Side-chain replacements in a minibinder against a Herbidospora STAS domain

The target, a STAS domain-containing protein from Herbidospora, possibly one domain of it: MNSITRDPGRELSDVAVPRQLSVRFLPVGAQTVVAVVDGELDLYTAPLLEATLLPLPAKGVRRIVVDARGLRFCDVCGFRSLSEINDMVAGHGSELVIARPNRGLRRIATLVQELYPAARSQPIRIQP

The starting design, a minibinder of 72 residues: MRRLTRAEEEELADYLLEYLRRKLERMPEEAIEEYAERMRRANLEAAGVSDETFRRFVERFKELAEEVLEER

Modelled complex:
């Protein structure tokens, strides 16, 4: 019902080029969902990702695979949002893993996890 | 808590500036200063980079923004 109203276009009133993140789900099994992410993950788009992924454990999803093949950019703020999502879904009995990260995402992940190793109960899993 | 090495700080700064060129090319001029402030806070301050790295980033960002605006 409410999914159509979650257009983030008002967050950034750049009339020339929209800066968006999109997430679509591929069902893979009874309790596993692949979330195909496309676009850029930063301060302005992280709320969309949070709103999209955080409800999944309550819907019975126990494994969330974030397919990052189309994630063209992720900064420090973006990766921290992923880490926060990882912590929250783990608290509800679900796991999150990042699949198909590019070099930039891997490097940001390394830097951010090294900055805050004690603040995470469980580091986010990133597939090779 | 671990701090980034100088080399790691420079790598982060380079990575962010490469991304920022793309963002600024399509950003309204009146939004650039607010975006710059939020980006610095969300990335560099959060990463705890040295004062030297922070000042260099501000200078490089300003040069980048001037280049982008001049090219329009």

The site combined a hydrophobic surface, including target Phe73, Val76, Ile108, Leu111 and Leu115, with the acidic loop residues Glu40, Asp42 and Asp75. The binder met it with its N-terminal loop and first two helices. All structures and binding effects described here were computed, and none was measured.

N43I replaced binder Asn43, in helix 2, which hydrogen-bonded to target Asp75 and the backbone of Val76 and lay against both residues. The predicted verdict was strongly destabilizing for binding. The variant had no reliable pose. Isoleucine cannot form side-chain hydrogen bonds, so it probably left those polar target groups without a partner.

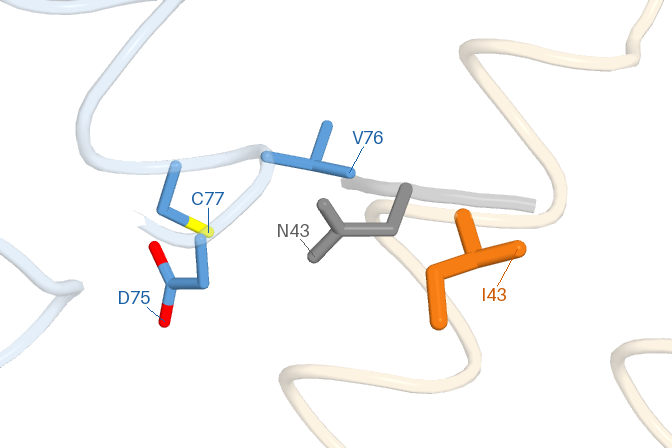
N43I beside target Asp75, Val76 and Cys77, with the old side chain gray, the new one orange and target residues blue, as in all close-ups. Here and below, any dashes link polar atoms that lie close in one sampled model; only those that persist from model to model count as bonds in the text.

A47M changed binder Ala47, also in helix 2, which only grazed target Leu115 and Tyr116. Predicted affinity increased, and the variant became the running best. Met47 reached target Val76, Leu111, Val112 and Leu115. A long, flexible, nonpolar side chain apparently filled a hydrophobic hollow that alanine had left empty.

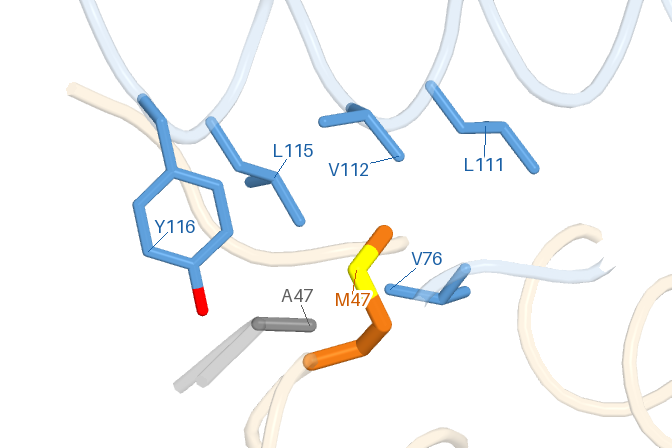
A47M with target Val76, Leu111, Val112, Leu115 and Tyr116.

A13S, A46P and M47L came together. Binder Ala13 had no persistent target contact, Ala46 brushed target Arg80, and Met47 occupied the hollow. The variant was predicted to lose affinity and was set aside. Ser13 stayed off the target, and the backbone of Pro46 hydrogen-bonded to target Tyr116. Leu47 kept target Val76 and Leu115 but missed Leu111 and Val112, and binder Lys23 lost its salt bridge to target Asp42. Leucine's shorter reach was a plausible cause, though it was not tested alone.

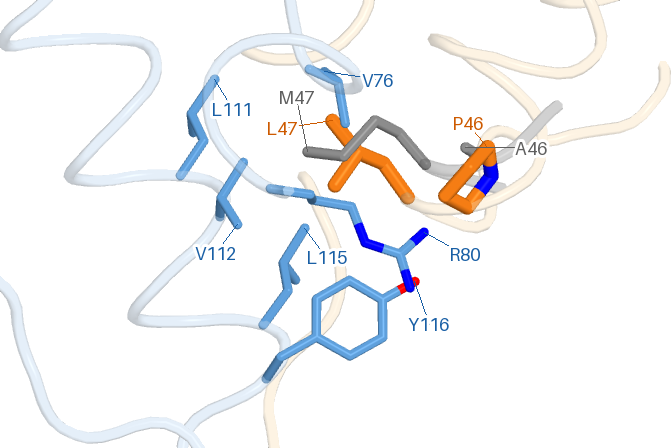
M47L and A46P with target Val76, Arg80, Leu111, Val112, Leu115 and Tyr116.

Y15P, K23S and M27Y altered helix 1 and the following loop. Binder Tyr15 lay against target Phe73, Cys74, Gly104 and Ile108 and hydrogen-bonded to the Cys74 backbone. Binder Lys23 paired with target Glu40 and Asp42, while Met27 rested on target Pro18. The computed effect on binding was strongly destabilizing. The pose shifted, with Pro15 and Tyr27 making only glancing contact and Ser23 nothing steady. Losing an aromatic ring, losing a charge and putting proline inside a helix could each have contributed.

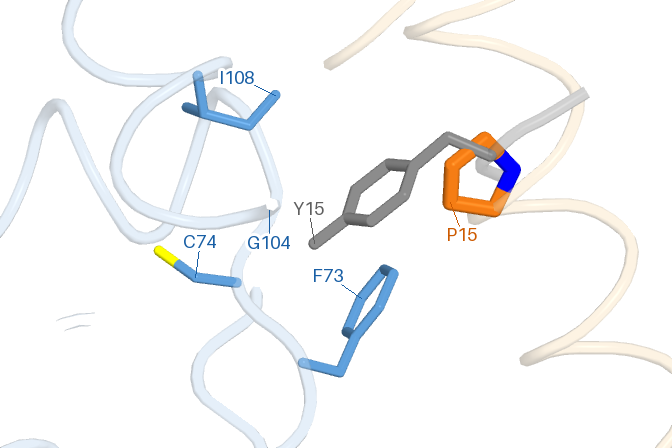
Y15P with target Phe73, Cys74, Gly104 and Ile108.

M39K replaced binder Met39, a helix 2 residue in light contact with target Asp75. Relative to the running best, predicted affinity decreased sharply. No dependable pose emerged. Lysine might seem suited to this acidic neighborhood, and the contacts did not explain the result.

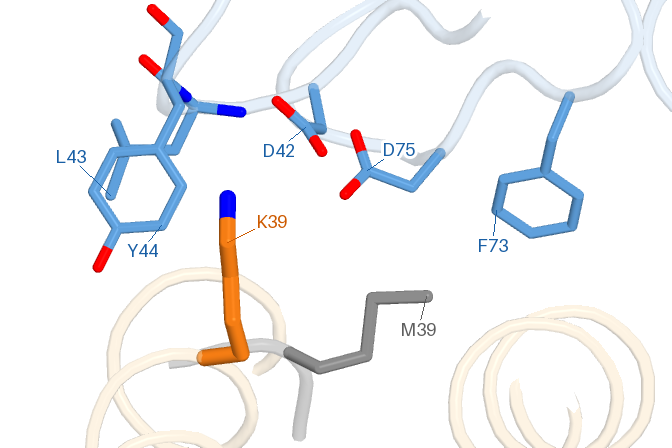
M39K with target Asp42, Leu43, Tyr44, Phe73 and Asp75.

E11R, Y19V and M47I were combined. Binder Glu11 formed a salt bridge with target Arg107, Tyr19 hydrogen-bonded to target Glu40 and leaned on Phe73, and Met47 filled the hollow. This variant was expected to lose much of its affinity. It could not be placed with confidence. Arginine would face a like charge, valine lacks tyrosine's ring and hydroxyl, and isoleucine is shorter than methionine, but their effects could not be separated.

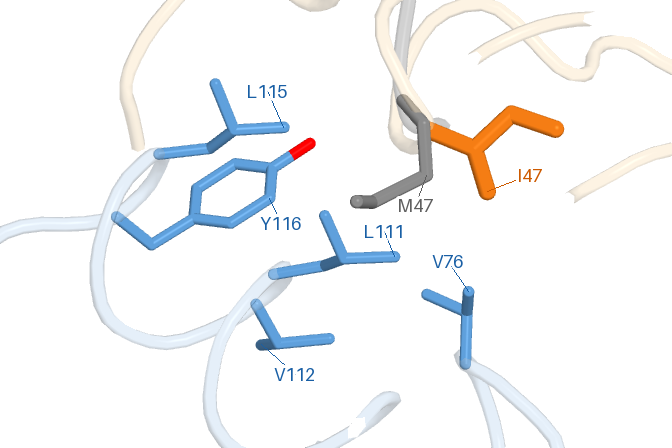
M47I, with the binders superimposed, beside target Val76, Leu111, Val112, Leu115 and Tyr116.

L20M and E70R changed binder Leu20 in helix 1 and Glu70 in helix 3, neither in steady contact with the target. The predicted verdict was stabilizing for binding, and both were carried forward. The new side chains also stayed off the target. Elsewhere, binder Leu4 gained contact with target Leu111, and binder Lys23 lost its bridge to target Asp42. Any benefit was presumably indirect and could not be assigned to either replacement.

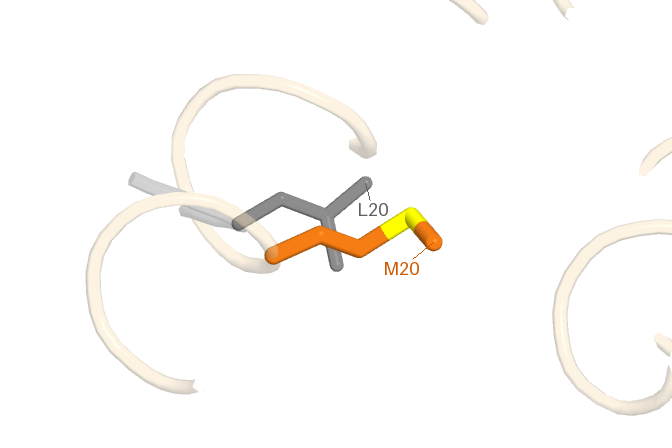
L20M, with no target residue near enough to be drawn.

N43A shortened binder Asn43, which still hydrogen-bonded to target Asp75 and the Val76 backbone. Modelled affinity fell steeply against the running best. The binder adopted a different pose, in which Ala43 grazed target Ala51. Since small and bulky nonpolar residues had both fared badly here, the asparagine's hydrogen bonds probably helped fix the binder's position.

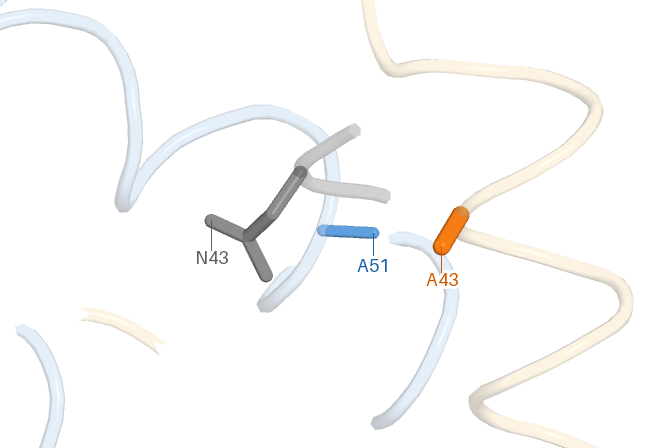
N43A, with the binders superimposed, near target Ala51.

A46P was next tried alone. Binder Ala46, in helix 2, now made backbone hydrogen bonds to target Arg80 and Tyr116. The variant was predicted to gain affinity and became the running best. Pro46 kept the bond to Tyr116 and pressed against Arg80. Binder Tyr19 gained a hydrogen bond to target Glu40, and binder Glu34 one to the target Ser13 backbone, although Glu34 also approached the like-charged target Glu11 and some contacts of binder Lys23 and Met27 disappeared. Proline's ring may have added packing while stiffening the backbone. The earlier loss with A46P therefore more likely came from the replacements accompanying it.

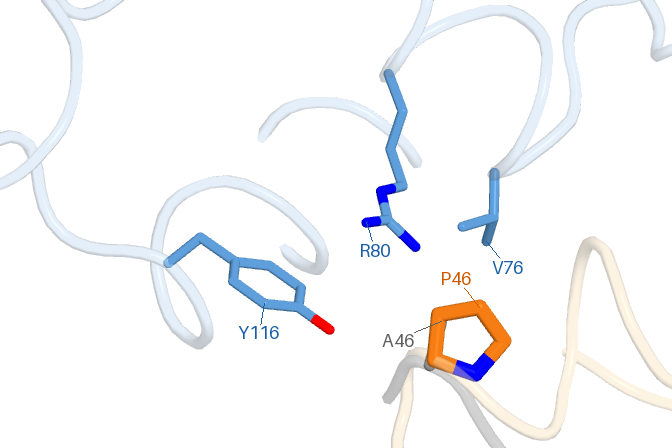
A46P with target Val76, Arg80 and Tyr116.

F54K replaced binder Phe54, in helix 3, which had no lasting target contact. The prediction was strongly destabilizing for binding. No reliable pose was found. Interface contacts offered no explanation, though exchanging an aromatic ring for a charge may have altered the binder's own packing.

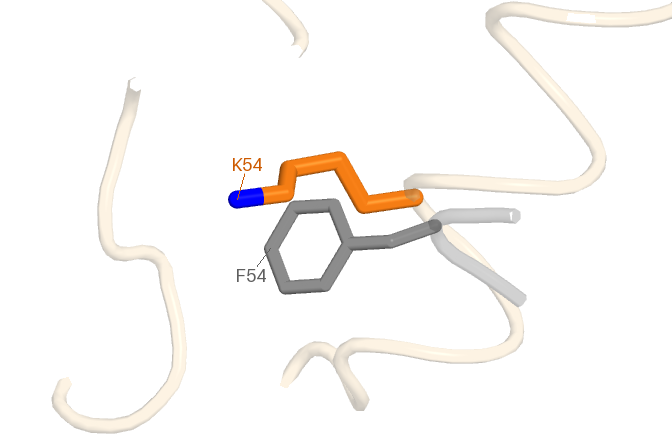
F54K, with the binders superimposed and no target residue near enough to be drawn.

R2K and L16R were paired. Binder Arg2, in the N-terminal loop, formed a salt bridge with target Glu114, while Leu16 in helix 1 skimmed target Phe73 and Asp75. Predicted affinity decreased greatly. The pose shifted, bringing Lys2 to target Lys59 and Arg16 to target Ala51, and binder Tyr19 lost its hydrogen bond to target Glu40. Either a weaker hold on Glu114 or a bulky charge near Phe73 could have displaced the binder.

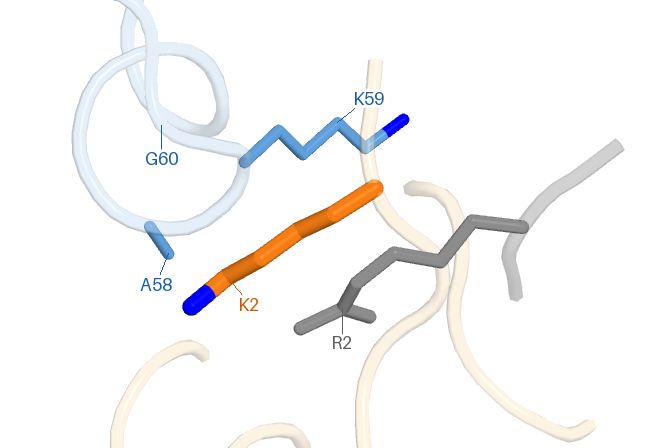
R2K, with the binders superimposed, near target Ala58, Lys59 and Gly60.

A36G, M39K and F54K were introduced together. Binder Ala36, in helix 2, and Phe54 had no steady target contacts, and Met39 lightly touched target Leu43 and Asp75. The variant was predicted to gain affinity, and all three entered the running best. Lys39 formed salt bridges with target Asp42 and Asp75, while binder Tyr19 lost a hydrogen bond to Asp42. Gly36 and Lys54 stayed off the target. Both lysines had been strongly unfavorable as single replacements, M39K in an earlier background, so their value depended on context. Perhaps the combination repacked the binder so that Lys39 could reach the acids, but no one replacement could be credited.

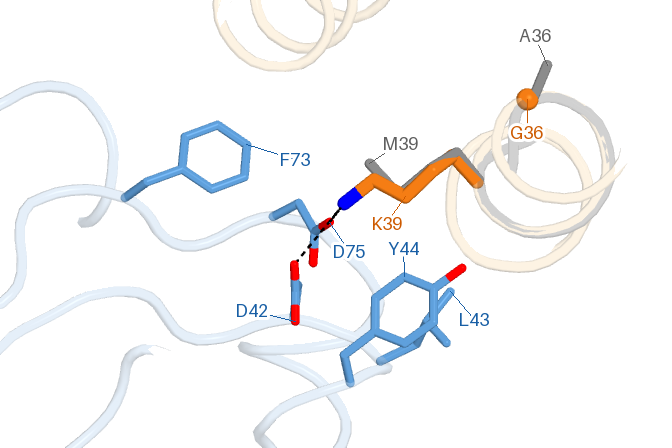
M39K and A36G with target Asp42, Leu43, Tyr44, Phe73 and Asp75.

R38K and M47R both changed helix 2. Binder Arg38 hydrogen-bonded to target Ser13, paired with Asp14 and lay against Leu43, while Met47 sat in the hydrophobic hollow. The computed verdict was strongly destabilizing for binding. Lys38 retained only the Leu43 contact, and Arg47 found no steady partner. Lysine apparently could not reproduce arginine's polar contacts, and a charge was probably ill suited to the hollow. Either or both could account for the loss.

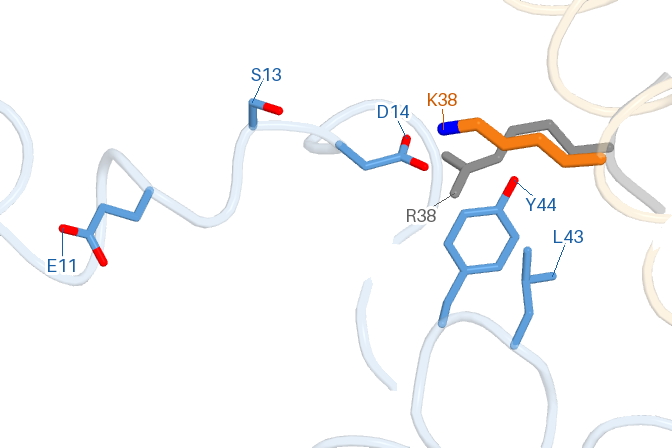
R38K with target Glu11, Ser13, Asp14, Leu43 and Tyr44.

R2K was then combined with A31T. Binder Arg2 lay along target Glu114 and Leu115, forming its salt bridge with the former, and Ala31 in helix 2 touched target Leu12. Predicted affinity decreased relative to the running best. Lys2 only brushed Leu115, Thr31 left the target, and binder Glu34 and Arg38 lost their polar links to the target's Ser13–Asp14 stretch. Both R2K variants lacked the Glu114 bridge, suggesting that charge alone was insufficient, although the larger threonine may also have unsettled helix 2.

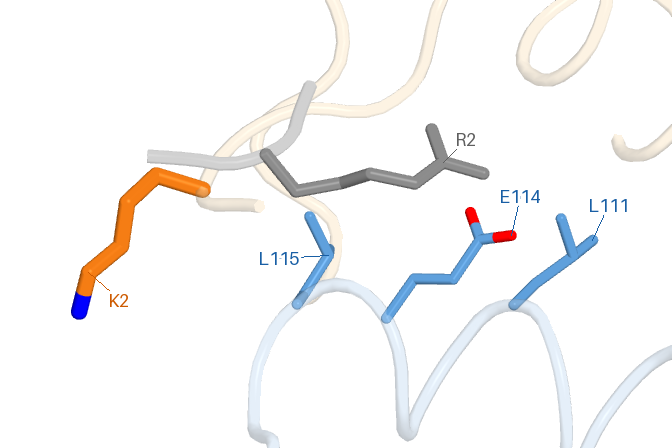
R2K with target Leu111, Glu114 and Leu115.

Y19L, E30L and R38E formed another variant. Binder Tyr19 engaged target Glu40 and Phe73, Glu30 in helix 2 grazed target Leu12, and Arg38 held target Ser13, Asp14 and Leu43. The variant was expected to lose affinity by a wide margin. Its pose was unresolved. Leu19 could not hydrogen-bond to Glu40 through its side chain, and Glu38 would probably repel Asp14, but neither effect was isolated.

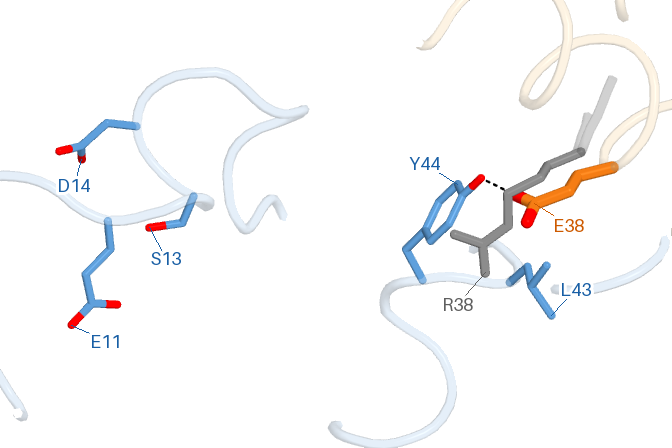
R38E with target Glu11, Ser13, Asp14, Leu43 and Tyr44.

Y35R and A42M replaced two helix 2 residues. Binder Tyr35 rested on target Val17 and Tyr44, and Ala42 sat against target Cys77. The predicted effect was strongly destabilizing for binding. The complex could not be modelled with confidence. Arginine may have been a poor substitute for the aromatic ring, or methionine too large beside Cys77.

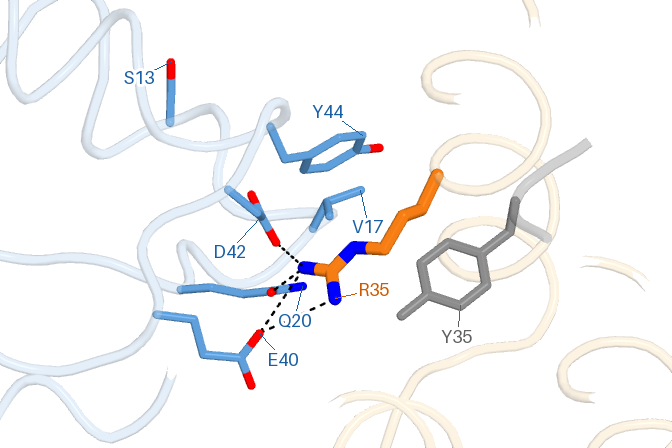
Y35R with target Ser13, Val17, Gln20, Glu40, Asp42 and Tyr44.

E30L and K39I changed binder Glu30, at the fringe of target Leu12, and Lys39, which bridged target Asp42 and Asp75. Computed affinity dropped sharply. No trustworthy pose resulted. Isoleucine removed the charge facing those acids, a plausible cost in this background. However, both variants containing E30L had fared badly, so that replacement could also have contributed.

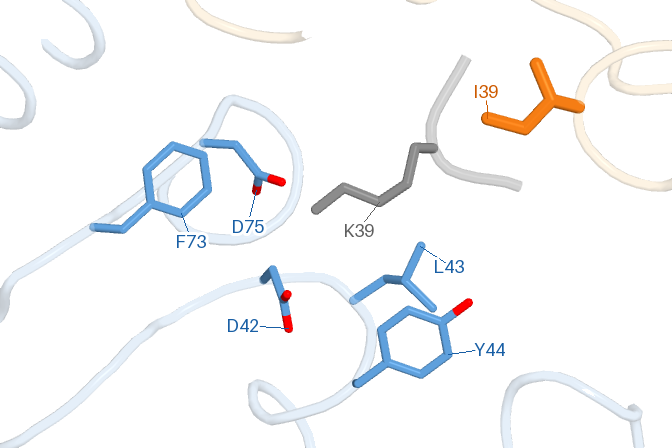
K39I, with the binders superimposed, beside target Asp42, Leu43, Tyr44, Phe73 and Asp75.

The best design overall carried L20M, A36G, M39K, A46P, A47M, F54K and E70R. It had a confidently modelled interface and was predicted to bind far better than the starting design.

Its sequence: MRRLTRAEEEELADYLLEYMRRKLERMPEEAIEEYGERKRRANLEPMGVSDETKRRFVERFKELAEEVLRER

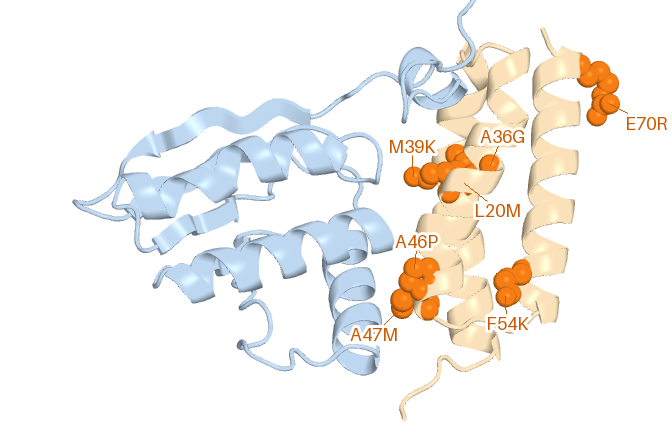
The final complex, with the target pale blue, the binder pale orange and side chains that differ from the start as orange spheres.

For this target, the predictions most clearly favored three features of binder helix 2: asparagine at 43 to hydrogen-bond with target Asp75 and the nearby backbone, proline at 46 against target Arg80, and methionine at 47 to fill the hollow formed by target Val76, Leu111, Val112 and Leu115. Lysine at 39 complemented target Asp42 and Asp75, but was favored only together with Gly36 and Lys54.

With less certainty, because these positions changed only in combinations, the predictions favored binder tyrosines at 15 and 19 around target Phe73 and at 35 against target Tyr44, and small residues at 31 and 42. They also favored matched charges: binder Arg2 with target Glu114, Glu11 with target Arg107, Lys23 with target Glu40, and Arg38 with target Asp14. They argued against nonpolar residues at 43 and, more tentatively, against branched or charged residues at 47, proline at 15, reversed charges at 11 or 38, and lysine in place of either interface arginine.